# Designing a minibinder for a MORN repeat protein

The target is a MORN repeat protein from unclassified Eubacteriales.

Target sequence, possibly a single domain: MLQYKELFYDNGKKKYLGEVNDKNKCHGKGKAFYYNSNVAYEGEYRESKFNGTGKMFYIDGKIAYQGEFFNNMKHGVGKLYTVNGTLIYEGEFLNDVKHGYGREYSKDTGEVIYQGKYENNKRDINIEIKYENNKRIAII

Starting binder sequence: MSEKLKEILEEKKEAFPKVDPKEFREMIEAAEEKGYDLDDIEDIKMILLLIFMALFPEEMEEEQ

In silico complex, binder last:
């Protein structure tokens, strides 16, 4: 069962507006905000992970990615943007890696620099939190 | 300290000021070891976004 929640930072600004499950994890549709009140993510969640369709935003509020997600990873069809709001890739992703058919644009000119199938692209870096010996560690 | 690192610290205050500064620096250093370029604004902005996204679920659970 999903409940709608509104959570706020200590400065009174929005922290999360959206649905949570019985474990109080983000689930369903929601918006997460940076401390400065700009939207950080808007879209679908499952067990506090991006899952479904959504939009990620840079800290200044410009869009970073719009498309499909699976377990926090870009997965399916999406659009990737530079920090200046310029579209740089549109196409398929498989677990954060450009995959399948896509189109890439020059961030300097906006012109198409590649269109076709993508192979052997590097996986984008993910940051994952784990505990070892009761200490929190970031895995990148 | 480079001017880019100063900018990173200022943006941290805008996005997640409550994160322990030592832990934050460790995450930044780990990203650099993995090939991110702290002199590249695209890399800096993406790193900060990813750090927020990794920590946000835990902040939700801790503030119940």
């Amino acid at each position: 069962m999903l409940q709608y929640k509104e959570l706020f930072y200590d400065n009174g600004k929005k922290k999360y507006l959206g649905e949570v499950n019985d474990k109080n994890k983000c689930h369903g549709k929601g918006k997460a905000f940076y401390y400065n009140s700009n939207v950080a993510y808007e879209g679908e969640y499952r067990e506090s992970k991006f899952n479904g369709t959504g939009k990620m935003f840079y800290i200044d509020g410009k869009i970073a990615y719009q498309g499909e997600f699976f377990n926090n990873m870009k997965h399916g069809v999406g659009k990737l943007y530079t920090v200046n709001g310029t579209l740089i890739y549109e196409g398929e992703f498989l677990n954060d890696v450009k995959h399948g058919y896509g189109r890439e644009y020059s961030k300097d000119t906006g012109e198409v620099i590649y269109q076709g199938k993508y192979e052997n692209n590097k996986r984008d870096i993910n940051i994952e939190i784990k505990y070892e010996n009761n200490k929190r560690i970031a895995i990148i | 300290m480079s001017e880019k690192l100063k900018e990173i610290l200022e943006e941290k205050k805008e996005a997640f000021p409550k994160v322990d500064p030592k832990e934050f620096r460790e995450m930044i250093e780990a990203a650099e070891e993995k090939g991110y370029d702290l002199d590249d604004i695209e890399d800096i902005k993406m790193i900060l976004l990813l750090i927020f996204m990794a920590l946000f679920p835990e902040e939700m659970e801790e503030e119940q």

All structures here are computed, and every effect on binding is a prediction rather than a measurement.

## Helix 3 and the target's strands

The first variant makes the replacement E59->Q in the binder's helix 3, and predicted binding is reduced. E59 forms a salt bridge with target K15, which neutral glutamine cannot do, and the variant has no reliable placement on the target. The starting design may depend on this bridge to hold its position. It remains the baseline, the design on which new variants are built and against which they are judged.

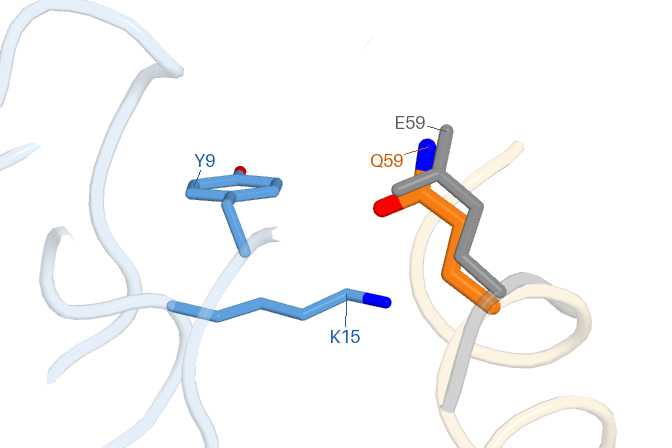
E59->Q beside target Y9 and K15, with the old side chain gray, the new one orange and target residues blue. Each close-up shows one of several predicted models, with close polar atoms joined by dashes; the text counts only contacts that most of the models share.

With M46->L, earlier in the same helix, computed binding goes down sharply. M46 only grazes target Y58, yet the leucine variant has no dependable pose. A branched side chain may fit less well than flexible methionine, but so light a contact does not explain the size of the loss.

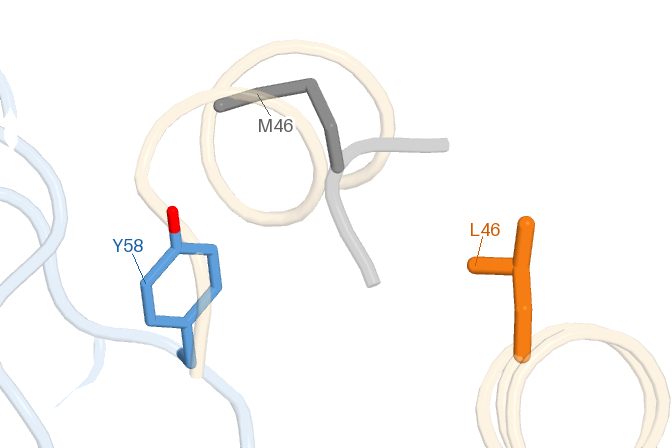
M46->L near target Y58, with the variant laid onto the earlier design's pose.

E42->D + F56->W + P57->S, all in helix 3, is predicted to be helpful. D42 keeps the contact with target T82 and the hydrogen bond to the V83 backbone, and adds a salt bridge to K107. W56 retains phenylalanine's contacts with target K15, Y16 and A32, reaches C26, Y45 and F50, and hydrogen-bonds to the K15 backbone. Tryptophan's larger ring and NH group plausibly suit this aromatic site. Where P57 rested against target S48, serine hydrogen-bonds to that residue's backbone and to target N72.

The binder also shifts, losing backbone hydrogen bonds to target Y35 and N36 and a salt bridge to R136, while gaining contacts with K74, N95 and V97. No single replacement can take the credit, and all three enter the baseline.

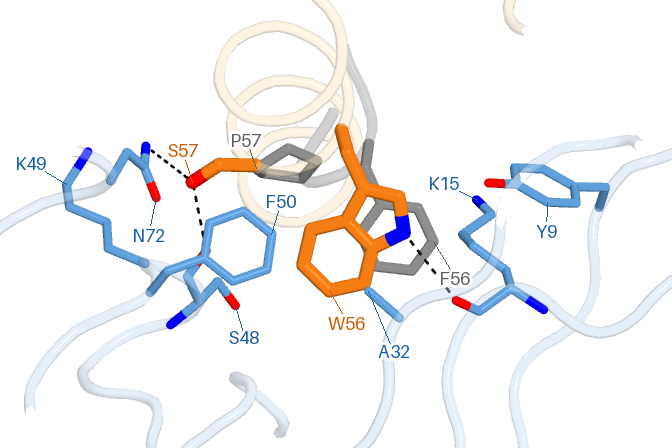
F56->W + P57->S among target K15, A32, S48, F50 and N72.

For E11->V + F52->V + E61->R, predicted binding is greatly reduced. In the baseline, E11 of helix 1 lies against target I59, while in helix 3, F52 meets target Y34 and A40 and E61 pairs with target K49. The variant cannot be placed with confidence. Removing an aromatic ring and putting a positive charge near a lysine could both contribute.

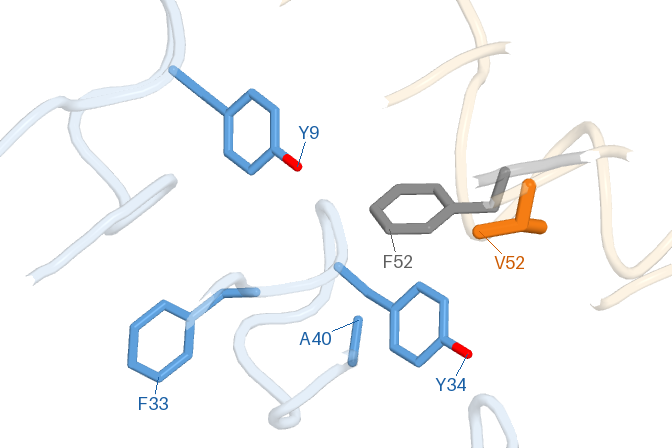
F52->V beside target Y9, F33, Y34 and A40.

Computed binding goes up under neither replacement alone, since K45->M + M53->L is tried only as a pair; together, these helix 3 changes improve predicted binding. M45 touches target Y58 and V83 as lysine did, perhaps suiting these largely nonpolar neighbors better for lacking a charge. L53 keeps target F50 and M56 and exchanges F69 for A40. Binder A15 regains its backbone hydrogen bond with target Y35, while the contacts with target K74, N95 and V97 disappear. Both replacements are carried forward.

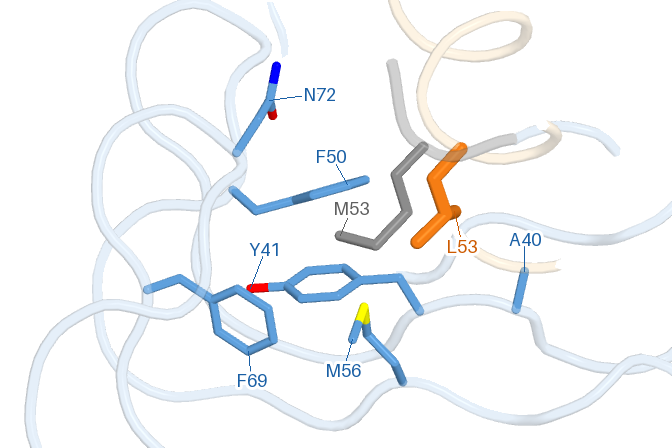
M53->L among target A40, F50, M56 and F69.

## Around target Y58 and I59, and along helix 2

F16->L changes the loop after helix 1, and predicted binding is improved. Both side chains lie against target I59, and binder A15 loses its own contact with that residue, so the contacts do not explain the gain. The smaller leucine may simply fit more easily. L16 joins the baseline.

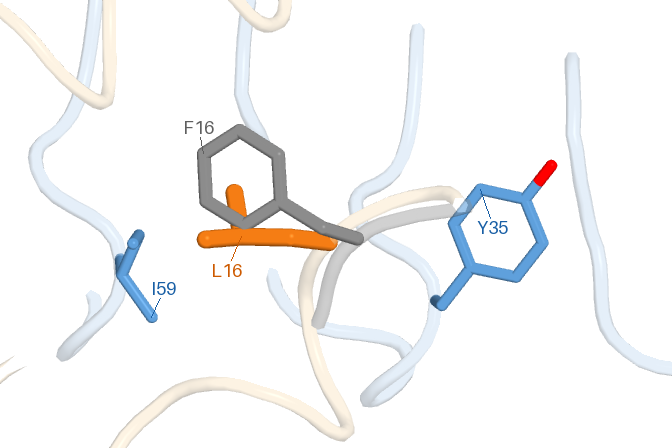
F16->L next to target Y35 and I59.

K34->W + M45->F + L49->T is predicted to be harmful. W34 gives helix 2 a contact with target V97, and F45 extends beyond target Y58 and V83 to I59 and D60. T49 keeps target M56, loses F57 and hydrogen-bonds to Y34. Meanwhile, binder L16 and L48 both lose target I59, suggesting that the new ring at 45 may crowd them out. The baseline stands.

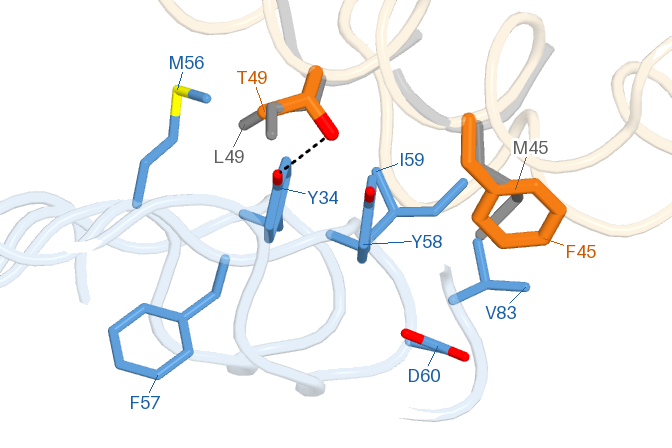
M45->F + L49->T among target Y34, M56, F57, Y58, I59 and V83.

After I28->V in helix 2, predicted binding is essentially unchanged. Neither side chain makes lasting contact with the target, so trimming a methyl group probably matters little. The baseline keeps I28.

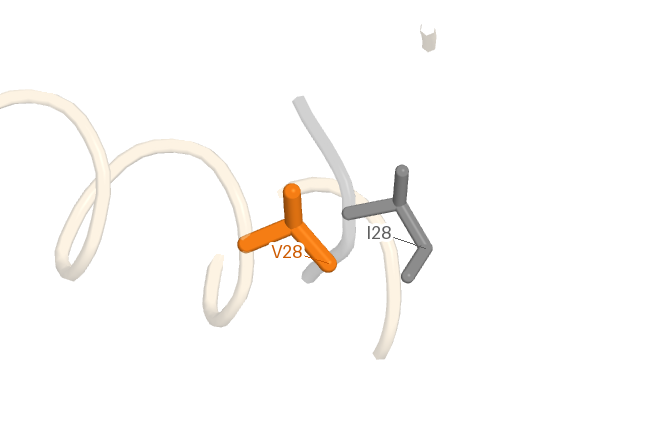
I28->V, with no target residue close enough to be drawn.

## The middle and C-terminal end of helix 3

With M60->D, computed binding goes down. Methionine lies against target L7 and K15, whereas aspartate hydrogen-bonds to target S48 instead. Binder M46, L53 and W56 also lose their respective contacts with target Y58, A40 and F50. The new polar bond apparently cannot make up for the lost nonpolar packing, and M60 stays.

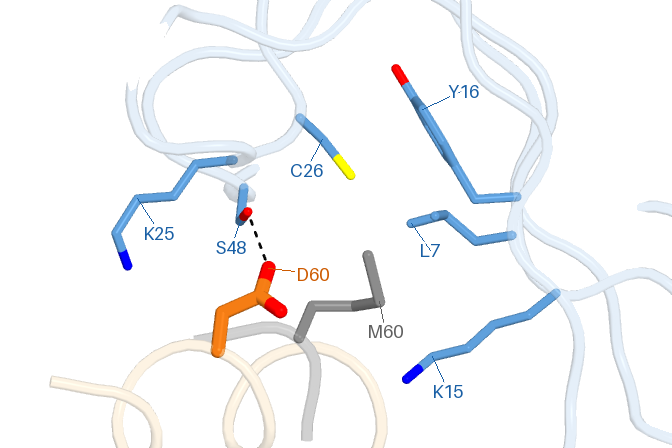
M60->D near target L7, K15, Y16 and S48.

L49->A + E59->Q is predicted to be harmless, but is not adopted. A49 only brushes target M56 and F57, which leucine contacted more fully, and Q59 gives up the salt bridge to target K15. New contacts from binder K34, Y36 and M46 to target V97, D96 and M56 may compensate. Unlike the starting design, this background seems able to do without the E59 bridge.

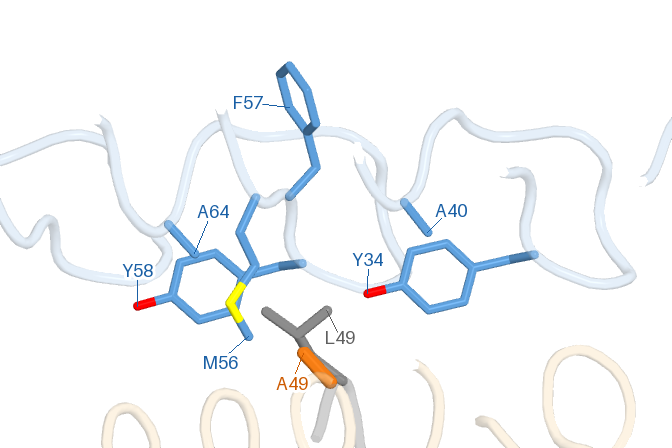
L49->A beside target Y34, M56, F57 and Y58.

A54->T leaves predicted binding about the same. Neither residue engages the target steadily, which may be why threonine is tolerated, although binder L53 loses target A40 and binder Q64 loses its hydrogen bond to target N24. A54 is retained.

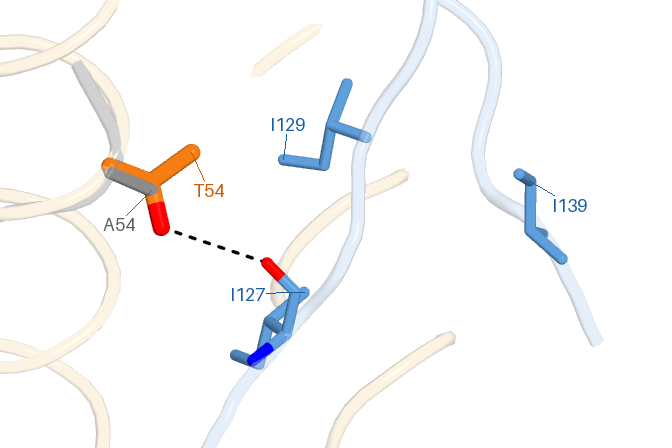
A54->T with target I127, I129 and I139.

Shortening an acidic side chain through E58->D is predicted to be harmless. The charge is preserved, and neither residue has a persistent partner on the target. The baseline stays as it is.

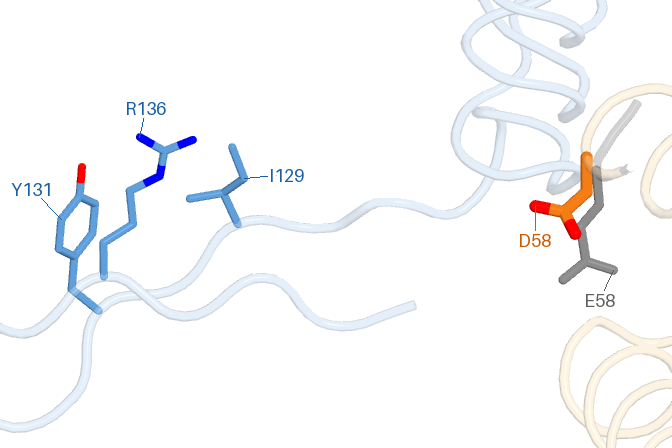
E58->D with target I129, Y131 and R136.

## Target F33 to Y35 and their neighbors

When F52->L is made alone, computed binding falls steeply. The phenylalanine ring contacts target F33, Y34, Y35 and A40, of which leucine keeps only Y34. Binder A15 also loses its backbone hydrogen bond to target Y35, and binder L16 and L48 lose target I59. The flat ring probably both fills its own site and helps seat neighboring parts of the binder. F52 stays.

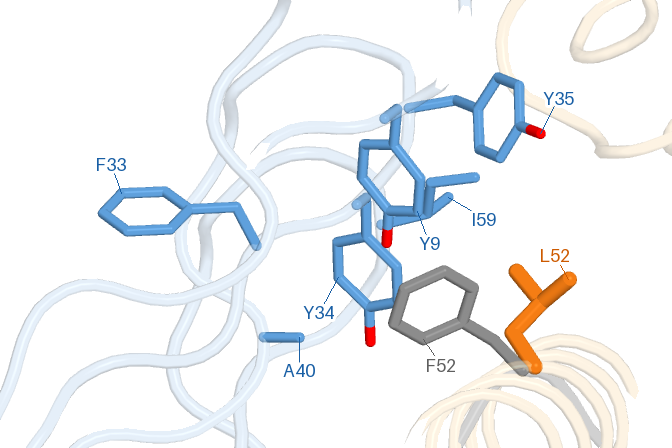
F52->L among target F33, Y34, Y35, A40 and I59.

P17->V + M45->I + L50->A is predicted to be very harmful. The direct contacts change little: V17 still meets target Y35, I45 still meets target Y58 and V83, and A50 skims target D96 where leucine had no steady partner. However, binder A15 loses target Y35 and N36, and binder L16 loses target I59. Proline's rigidity may have shaped this loop, though the helix 3 replacements could also be responsible. None is kept.

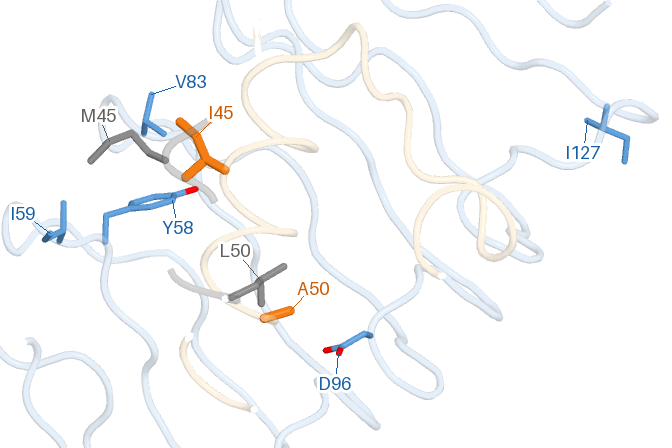
M45->I + L50->A with target Y58, I59, V83, D96 and I127.

For Y36->E + F52->W, predicted binding is strongly reduced. Loop position 36 has no stable target contact before or after. W52 keeps target F33, Y34 and A40 but loses Y35, and binder L53 loses target A40. Together with the leucine result, this suggests a site sized for phenylalanine, although removing Y36 might also disturb the binder's own fold. The variant is set aside.

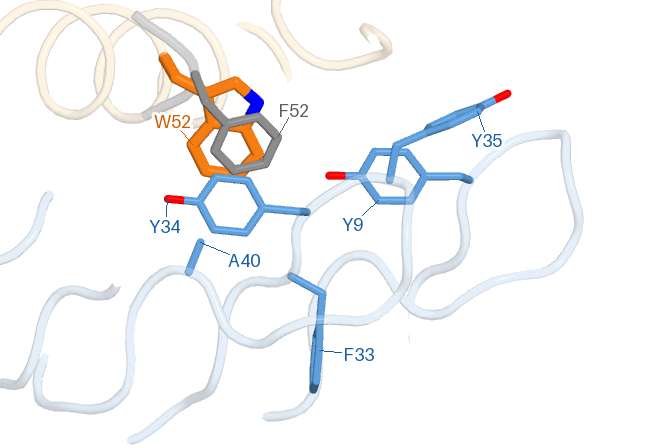
F52->W beside target F33, Y34, Y35 and A40.

## Both ends of helix 3

With K34->M + D42->Y + D43->R, computed binding goes down a long way, and no trustworthy pose emerges. Of the original residues, only D42 consistently engages the target, at T82, V83 and K107. A bulky, neutral tyrosine cannot reproduce its salt bridge, and arginine next door might repel target K107. These effects cannot be separated, and the baseline holds.

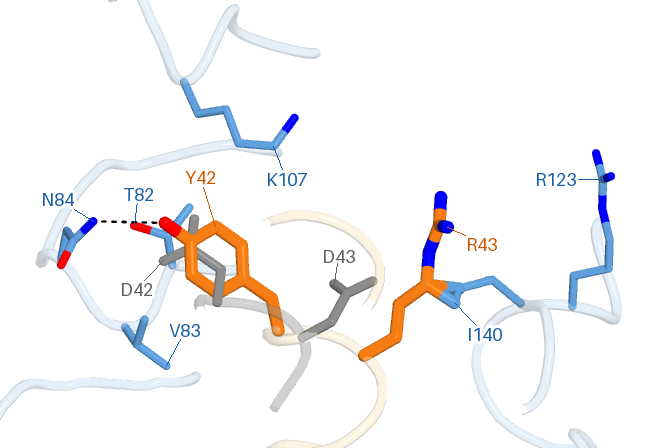
D42->Y + D43->R near target T82, V83, K107 and R123.

L16->F + E23->K + M46->E reduces predicted binding. F16 still touches target I59, and position 23 in helix 2 has no steady partner either way. E46 trades methionine's contact with target Y58 for a salt bridge to K74. Undoing the helpful leucine at 16 may account for some or all of the loss, so the value of that bridge is unclear. Nothing is carried forward.

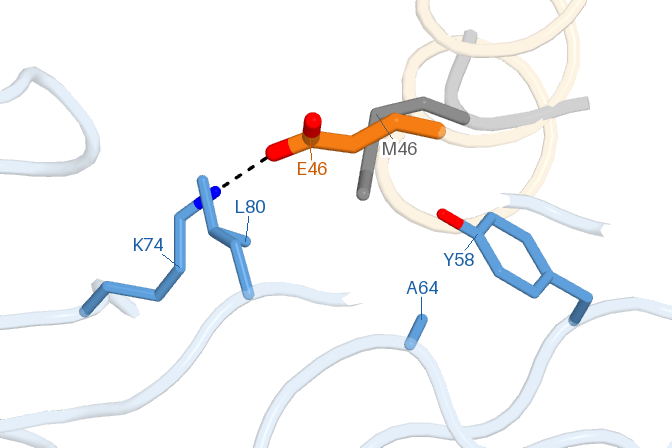
M46->E among target Y58, A64, K74 and L80.

The charge reversal E58->K leaves predicted binding practically unchanged. Neither side chain holds a target contact. Elsewhere, binder S57 gains hydrogen bonds to target S48 and N72, while binder M46 and Q64 lose target Y58 and N24. Position 58 appears indifferent to charge, and glutamate remains.

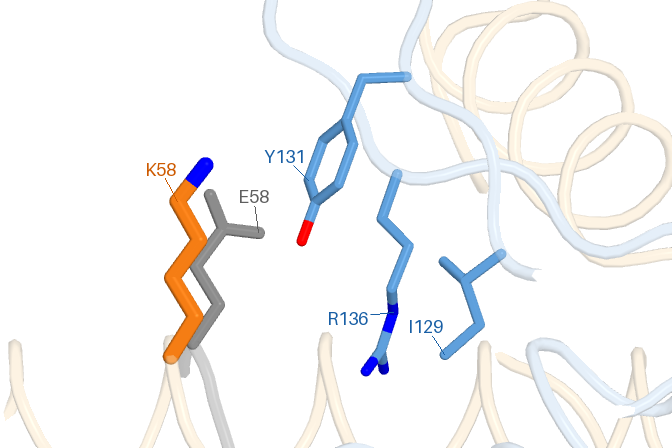
E58->K with target I129, Y131 and R136.

I41->L + E59->Q is predicted to be harmless, with no clear gain. L41 settles against target V83, which isoleucine scarcely reached, while Q59 loses the salt bridge to target K15. Binder Y36 and I51 pick up contacts with target I125 and I127. The gains and the loss may offset each other, and the baseline is kept.

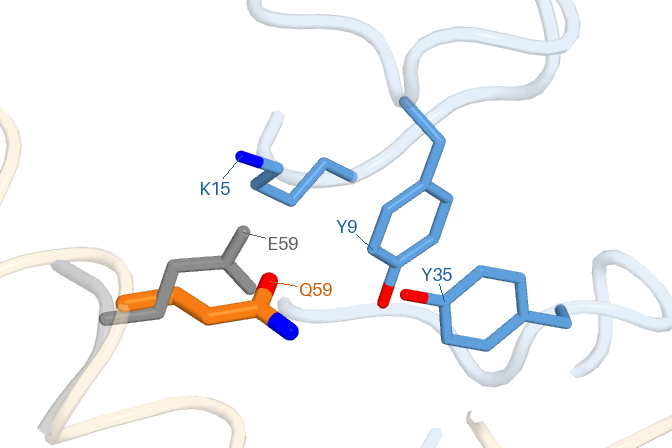
E59->Q beside target Y9, K15 and Y35.

## The whole interface

The best design carries F16->L + E42->D + K45->M + M53->L + F56->W + P57->S. Its predicted binding is greatly improved over the start, and its interface is modeled with confidence.

Final binder sequence: MSEKLKEILEEKKEALPKVDPKEFREMIEAAEEKGYDLDDIDDIMMILLLIFLALWSEEMEEEQ

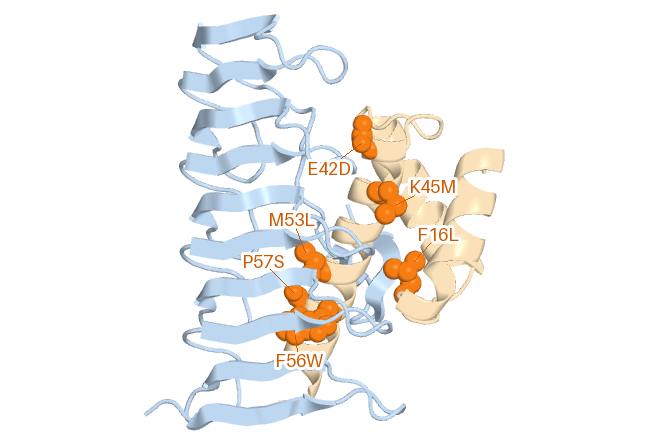
The whole final complex, with the target pale blue, the binder pale orange and side chains that differ from the start as orange spheres.

The predictions favor a binder whose helix 3 lays a nonpolar face across the target's strands. The clearest preference is phenylalanine at 52, against target F33, Y34, Y35 and A40. Methionine is favored at 46, beside target Y58, and at 60, beside target L7 and K15. In the first loop, leucine is preferred to phenylalanine at 16, against target I59, with binder A15 and P17 holding target Y35.

Other preferences rest on combined replacements: tryptophan at 56 among target Y16, Y45 and F50, serine at 57, leucine at 53 against target F50 and M56, methionine at 45 against target Y58 and V83, and aspartate at 42 facing target K107.

Binder positions 28, 54 and 58 tolerate the replacements tried, and the E59 salt bridge seems to matter only in some backgrounds. The predictions argue against leucine at 46 or 52 and aspartate at 60. Less directly, they also discourage valine or tryptophan at 52, removing the acid at 42, and replacing P17. New contacts alone do not ensure better predicted binding, particularly when existing nonpolar packing is lost.